Designing a minibinder for a GreA/GreB C-terminal domain

This site poses a problem of mixed chemistry: a binder must cover nonpolar side chains while accommodating the charges and loop backbone that lie beside them. The target is a transcription elongation factor GreA/GreB C-terminal domain-containing protein from Rhodobacterales, and the binder is a helical chain of 75 residues. All structures and binding effects described here are computed, and none has been measured.

Target sequence: MSNIRRPLETSVDTHGKTTQLPAKVPPFSGAISDQEHQQLQRHLRQCETGRRPSTPLITALLKRKIFGARVLDTVQVCDAVTGGSVVSYTIDGGPERSGLLVHRARPGVGGGVIPVSSVLGATLIGMRAGEEAPLLCEDGTTATLCVSHVSPAA

Starting binder: NEAEELIKFIRRLLRMAKKNKNLSIDELELIKFIAEEAENRFKRIKGVSKKEKKEFKKLFKKLMKELKRRLKKKQ

Folding the sequences together gives this model.
């Protein structure tokens, strides 16, 4: 039974829980602070209102963190990646890299800056040293992202 | 054209799901979640042609079927 002739009649509200896709969000074992949770929601709002160009990949990653992560007091998650963290990581066991996660990145800022609202940044949020996660690249390939070290946010 | 971009995007996900035989359960679940986000966006677009709707629906069904099959195998 196709329902494609009803563009938006089966709006998110008709299914009751489509806007709550997060109830079936893929497991994410990390935790984030209340402050980081609020910042991620701001990013998602910017993506959804069209103020920032975004792909379904970035939006889905943000939603996974917003709705799938545990929200804890900042003291309880001081060892987890957040905006302001300096993170050391590898991709597929390659050379170690590091970068500073930022909620706002300016054009032309060189290497060492990772926007939170990027595939890499959104994947890193909430991870701790020793953790791995899939990194889905925009070219359709996958890699394994491994975090080796996290410096606390200033 | 946003509809065309989402059709291209879902096609890339389908290619990945078929080509990469080593996707983990976590990766398959994530791809499924991303595909559902793409569907939600597609449904909100105004003025999508009948041809575009048919193409997206076809690709989405193929992708979800492939993901379901692969997730079942790992369970």
């Amino acid at each position: 039974m196709s329902n494609i002739r009803r563009p938006l009649e089966t709006s998110v509200d008709t299914h009751g829980k489509t806007t709550q896709l997060p109830a079936k969000v893929p497991p994410f074992s990390g935790a984030i602070s209340d402050q980081e949770h609020q910042q991620l929601q701001r990013h998602l709002r910017q993506c959804e209102t069209g103020r920032r160009p975004s792909t379904p990949l970035i939006t889905a990653l943000l939603k996974r963190k917003i709705f799938g992560a545990r929200v804890l007091d900042t003291v309880q998650v001081c060892d987890a990646v957040t905006g302001g963290s300096v993170v050391s990581y590898t991709i597929d066991g390659g050379p170690e890299r590091s970068g500073l996660l930022v909620h706002r990145a300016r054009p032309g800022v060189g290497g060492g800056v990772i926007p939170v609202s990027s595939v890499l940044g959104a994947t890193l949020i909430g991870m701790r040293a020793g953790e791995e996660a899939p990194l889905l690249c925009e070219d359709g390939t996958t890699a394994t992202l491994c975090v080796s070290h996290v410096s606390p946010a200033a | 054209n946003e509809a065309e971009e989402l059709i291209k995007f879902i096609r890339r996900l389908l290619r990945m799901a078929k080509k990469n035989k080593n996707l983990s359960i976590d990766e398959l679940e994530l791809i499924k979640f991303i595909a559902e986000e793409a569907e939600n966006r597609f449904k909100r677009i105004k003025g999508v042609s009948k041809k575009e709707k048919k193409e997206f629906k076809k690709l989405f069904k193929k992708l979800m079927k492939e993901l379901k099959r692969r997730l079942k195998k790992k369970q």

Each candidate carries substitutions in the binder and is compared with the running best, initially the starting design.

1. Which is predicted to bind more strongly, K46P or the running best? Neither; they look equivalent. Position 46 lies in a binder loop, where neither lysine nor the more rigid proline keeps up any contact with the target. The running best stays.

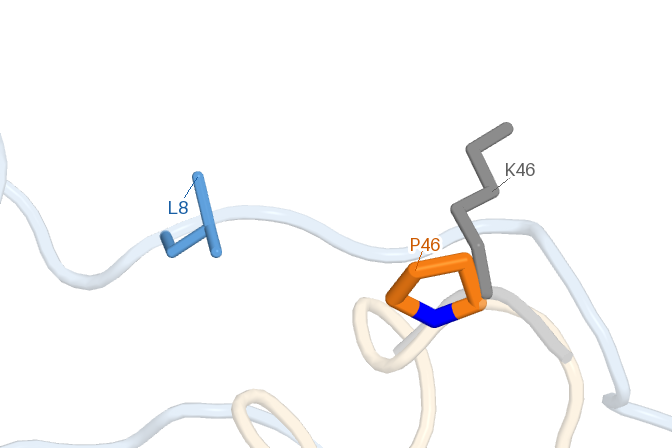
K46P is shown with target L8, with the old side chain gray, the new one orange and target residues blue. Dashes in these pictures mark polar contacts in a single prediction; the discussion ignores those that don't recur across predictions.

2. Does F33V/R41L leave predicted affinity intact? No, it drops sharply. In the binder's second helix, F33 lies against target V25, P26, A60, K63 and R64, of which valine keeps only P26 and A60. Binder R41 hydrogen-bonds to target S54, T59 and the backbone of S54 and T55, whereas leucine merely rests against target T14 and P56. The binder shifts, bringing its E2 near the like charge of target D13. This candidate cannot apportion the loss between its substitutions.

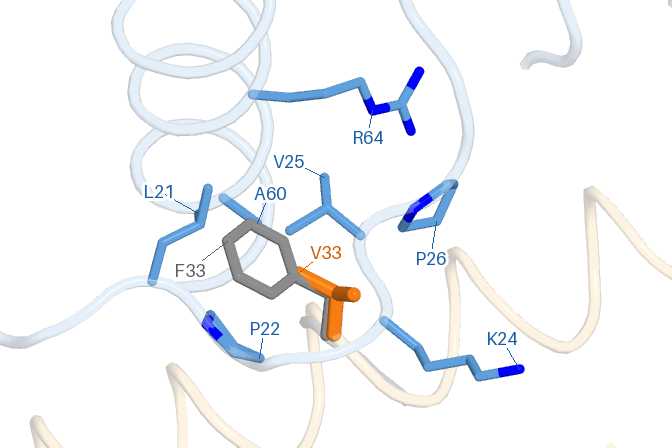
F33V is shown with target residues including V25, P26, A60 and R64.

3. Does L30A increase predicted binding, decrease it or leave it unchanged? It decreases it greatly. L30, in the second helix, nestles against target L61 and L136. Alanine only grazes L136, and the binder changes position. A methyl group is probably too small to fill this nonpolar space.

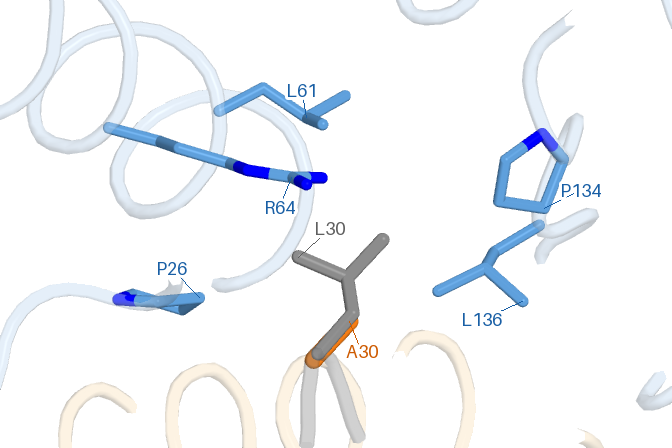
L30A is shown with target residues including L61 and L136.

4. Is any binding penalty predicted for E29W? None, and no bonus either. In the second helix, glutamate touches target P26, while tryptophan meets target L21 and P22 as the pose moves. The extra aromatic surface seems only to trade one contact patch for another, and it is not kept.

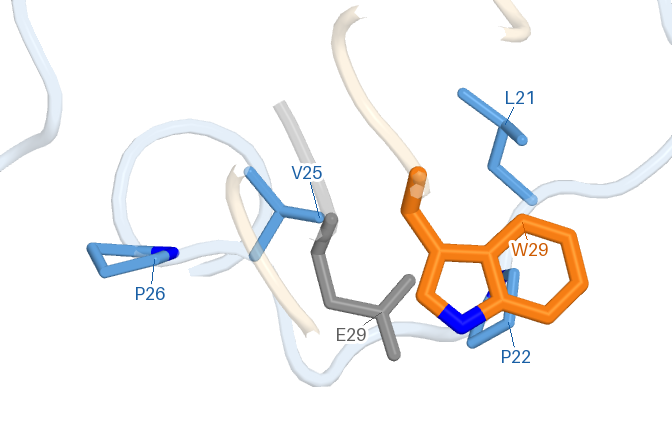
E29W is shown with target L21, P22, V25 and P26.

5. What would you expect E37S to do to binding? The prediction is a severe weakening. E37, in the second helix, lies along target P56 and T59 and forms a salt bridge with target K63. Serine touches target A60 and hydrogen-bonds to K63, but lacks glutamate's charge and reach. The binder also loses contacts from L30 to target L61, A38 to target P56, and R41 to the target S54 backbone, suggesting that E37 helps seat the whole helix.

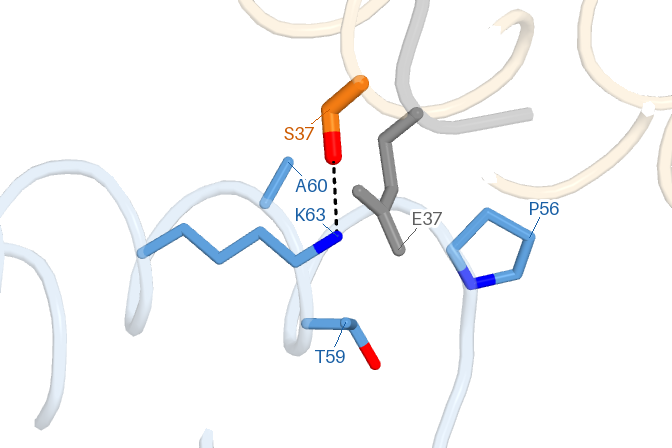
E37S is shown with target P56, T59, A60 and K63.

6. Does predicted binding drop with R44K? No, it holds steady. This second-helix substitution preserves the positive charge, and neither side chain engages the target consistently. R44 remains.

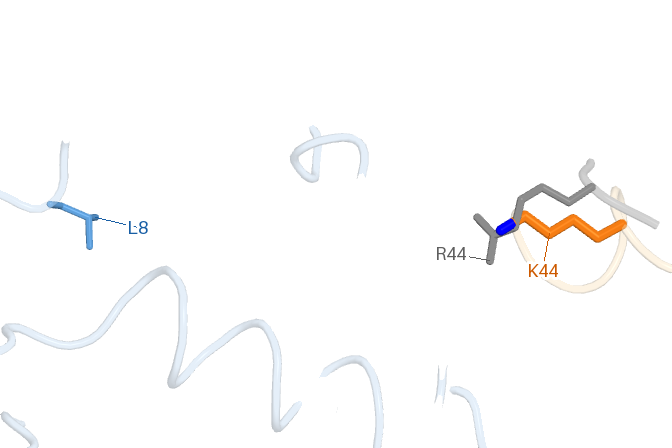
R44K is shown with target L8.

7. Which is predicted to bind more strongly, F33V alone or the running best? The running best, by a wide margin. Of the broad target patch under the phenyl ring, valine reaches only P26. The binder shifts, its I34 gaining target P56 while its L6 loses that contact. F33V is therefore harmful even with R41 present, probably because valine covers so little surface.

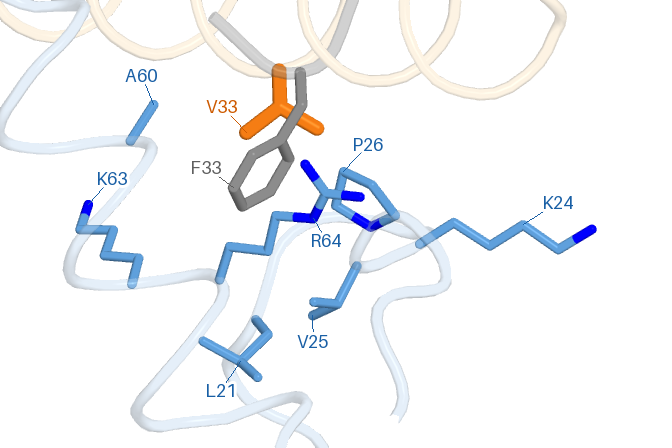
F33V is shown with target residues including V25, P26, A60, K63 and R64.

8. Does L30Y leave predicted affinity intact? No, it falls steeply. Tyrosine retains target L61 and L136 and adds target R64, so the contacts alone do not explain the loss. A flat ring with a polar hydroxyl may fit poorly where leucine sits.

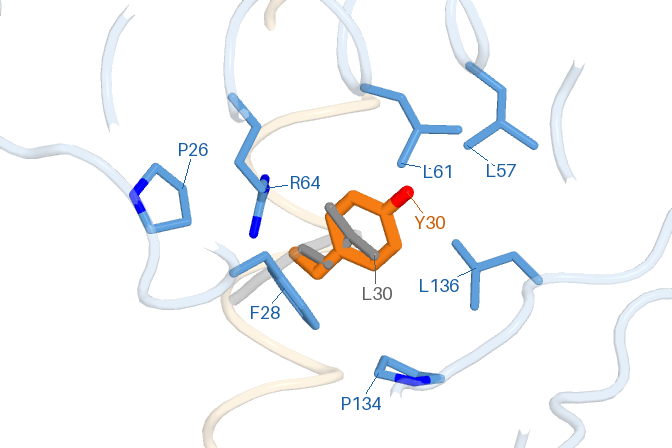
L30Y is shown with target residues including L61, R64 and L136.

9. Is predicted binding increased, decreased or unchanged by K46A? It is essentially unchanged. Trimming this loop lysine to alanine removes a charge that has no regular partner on the target. The substitution is not kept.

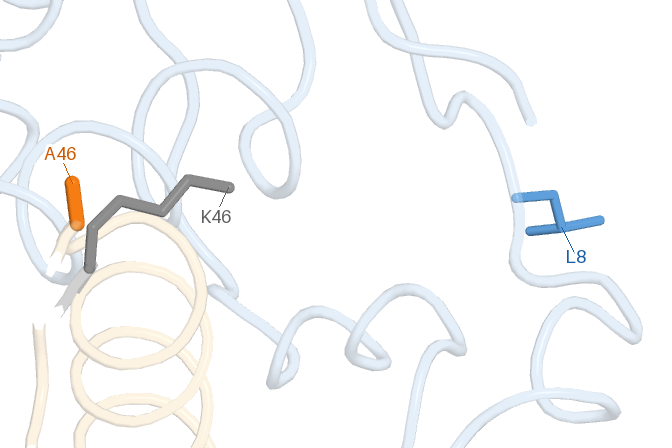
K46A is shown with target L8.

10. Does K46M carry a predicted binding penalty? No, nor a benefit. Methionine offers a long nonpolar chain but, like lysine, finds no lasting hold on the target. This loop position appears indifferent to the chemistries tried, and K46 stays.

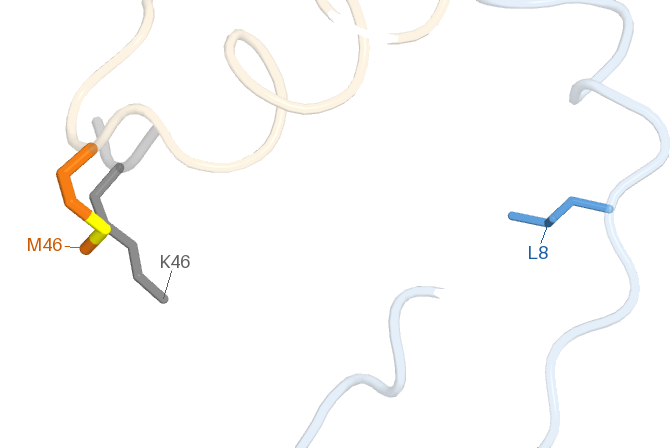
K46M is shown with target L8.

11. What should F9M do to the strength of binding? It is predicted to weaken it. In the binder's first helix, both phenylalanine and methionine rest against target P56, so no contact partner is lost. Aromatic rings often stack well on proline, and a flexible methionine may be a poorer match.

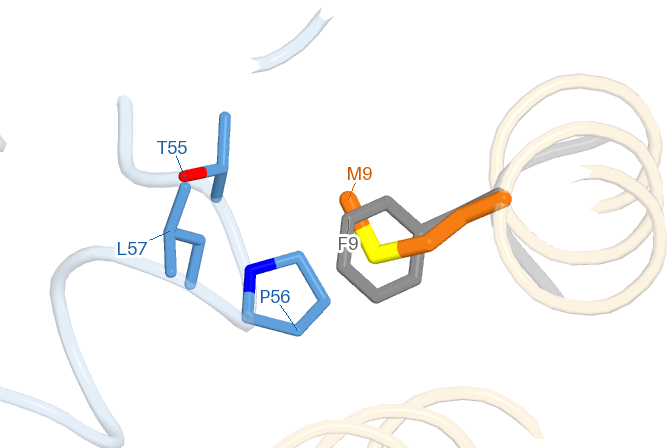
F9M is shown with target T55, P56 and L57.

12. Does predicted binding drop with R12Y/N20L? Yes, heavily. In the first helix, R12 only brushes target E138, while tyrosine hydrogen-bonds to the backbone of target C137 and touches target G140. In the binder loop that follows, N20 hydrogen-bonds to target T142, which leucine's side chain cannot do; it just skims target G140 and T142. Losing that bond or the arginine's charge may outweigh the new contacts, but neither substitution is tested alone.

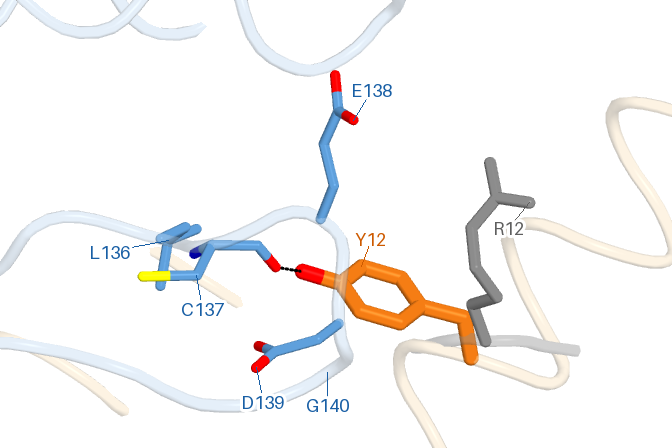
R12Y is shown with target residues including C137, E138 and G140.

13. How does K53I rank against the running best in predicted binding? The two look alike. Position 53, in the binder's third helix, makes no sustained target contact with either side chain. A contact appears between binder E36 and target A23 without evident benefit, and K53 is retained.

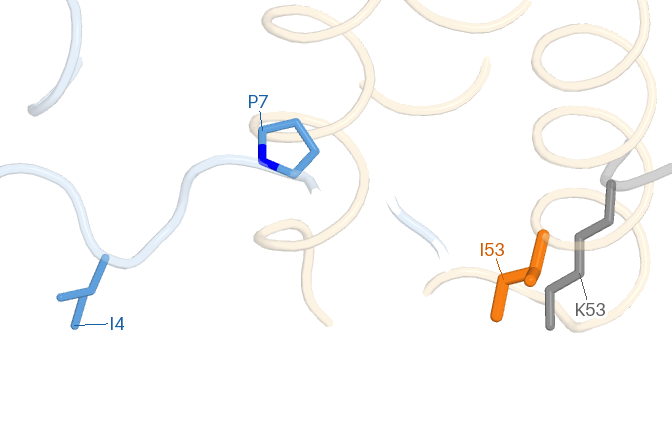
K53I is shown with target I4 and P7.

14. Does predicted affinity survive L30V? No, it suffers a large loss. Valine touches target P26 and R64 instead of L61 and L136, and a new contact between binder F33 and target A23 does not compensate. With alanine, tyrosine and valine all faring badly, the site seems to select leucine's particular length and shape.

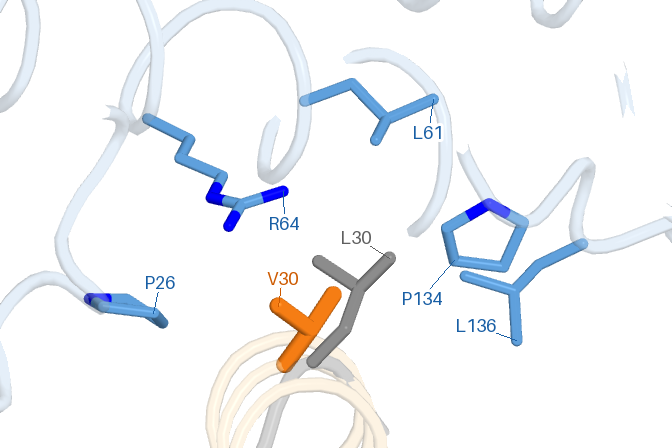
L30V is shown with target residues including P26, L61, R64 and L136.

15. Does F9I/R12S increase predicted binding, decrease it or leave it unchanged? It decreases it markedly. The first helix gives up the ring against target P56 and the arginine near target E138. The variant cannot be placed reliably on the target, so its contacts are unknown. The loss is consistent with F9M, but cannot be assigned to either substitution.

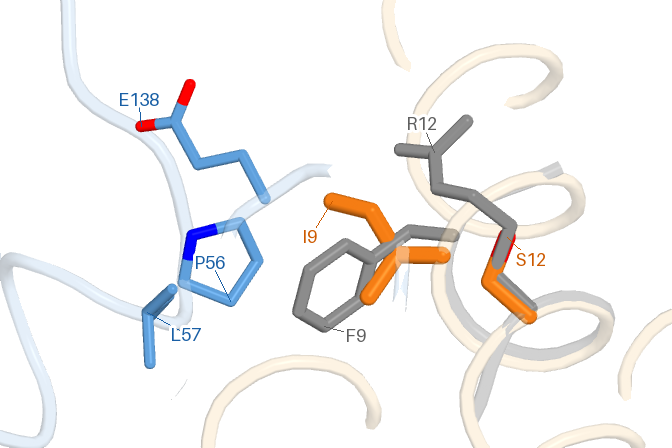
F9I/R12S is shown laid onto the earlier design's pose, with target P56, L57 and E138.

16. Is there a predicted binding penalty from I34V? None; it brings a gain. Valine, one carbon smaller, keeps this second-helix position against target L57 and A60, while binder F33 loses touch with target R64. These contacts do not account for the improvement, though a smaller side chain might let the helix settle more comfortably. I34V enters the running best.

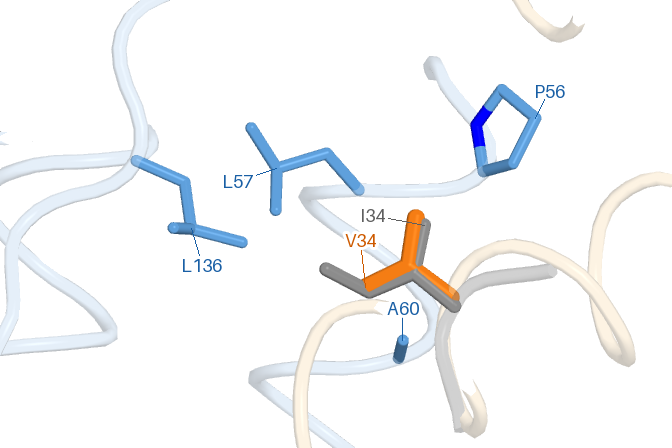
I34V is shown with target P56, L57, A60 and L136.

17. What would you expect D26E to do to binding? It is predicted to strengthen it. Early in the second helix, aspartate has no consistent target partner. Glutamate forms a salt bridge with target R64 and leans on target P134, probably because its extra methylene brings the same charge within reach. Binder M16 also gains target L136, and binder E37 gains target A60. D26E is carried forward with I34V.

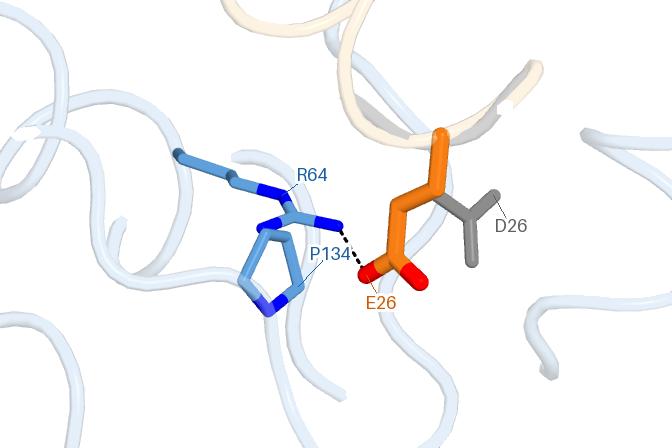
D26E is shown with target R64 and P134.

18. Does predicted binding drop with M16V? No, it stays about level. In the first helix, methionine touches target L136, G140 and T141, whereas valine keeps only G140. The lost contacts apparently contribute little. The running best retains M16.

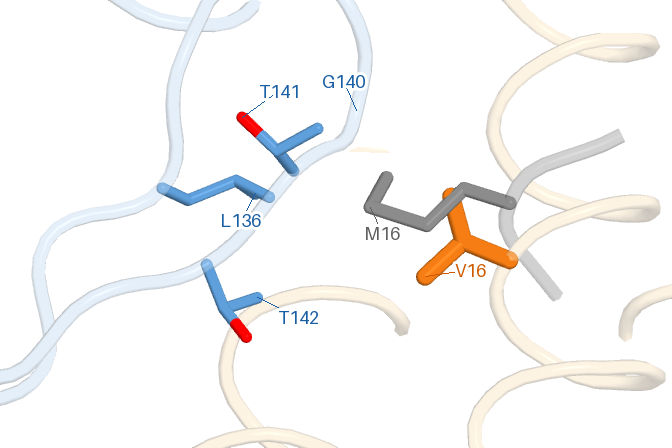
M16V is shown with target L136, G140, T141 and T142.

19. Which is predicted to bind more strongly, L13Y/I31T or the running best? The variant appears stronger. In the first helix, L13 has no stable target contact, but tyrosine hydrogen-bonds to the backbone of target C137 and lies against target G140. In the second helix, threonine only grazes target L136, which isoleucine pressed against, and binder M16 loses target L136 and T141. The new hydrogen bond is a plausible source of the gain, although the substitutions are not separated, and the same contacts from Y12 accompanied a loss in candidate 12. Both substitutions are kept.

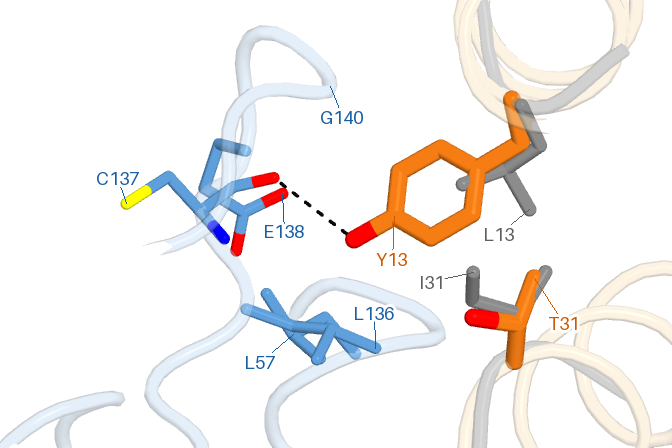
L13Y/I31T is shown with target residues including L136, C137 and G140.

The best design overall combines L13Y/D26E/I31T/I34V. It is predicted to bind far better than the start, and its interface is modelled with confidence.

Final binder: NEAEELIKFIRRYLRMAKKNKNLSIEELELTKFVAEEAENRFKRIKGVSKKEKKEFKKLFKKLMKELKRRLKKKQ

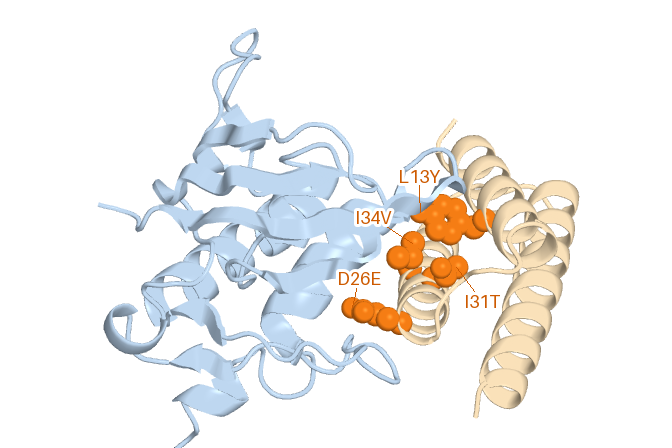
The final complex is shown with the target pale blue, the binder pale orange and the side chains that differ from the start as orange spheres.

The predictions favor a binder whose second helix carries closely fitted nonpolar side chains: leucine at 30 against target L61 and L136, phenylalanine at 33 across target V25, P26 and A60, and valine rather than isoleucine at 34 against target L57 and A60. Around these, they favor glutamates at binder positions 26 and 37, long enough to pair with target R64 and K63. Binder R41 supplies hydrogen bonds to target S54, T55 and T59, though its contribution is never isolated. On the first helix, they favor phenylalanine at 9 against target P56 and, in combination with binder T31, tyrosine at 13 reaching the target C137 backbone.

The changes to avoid are shrinking or enlarging binder L30, and replacing binder F33 or E37 with a short side chain. Binder positions 16, 29, 44, 46 and 53 tolerate the substitutions tried but offer no predicted gain. Extra contacts alone are no guarantee here, since the predictions appear to reward a matching shape and a charge that reaches its partner.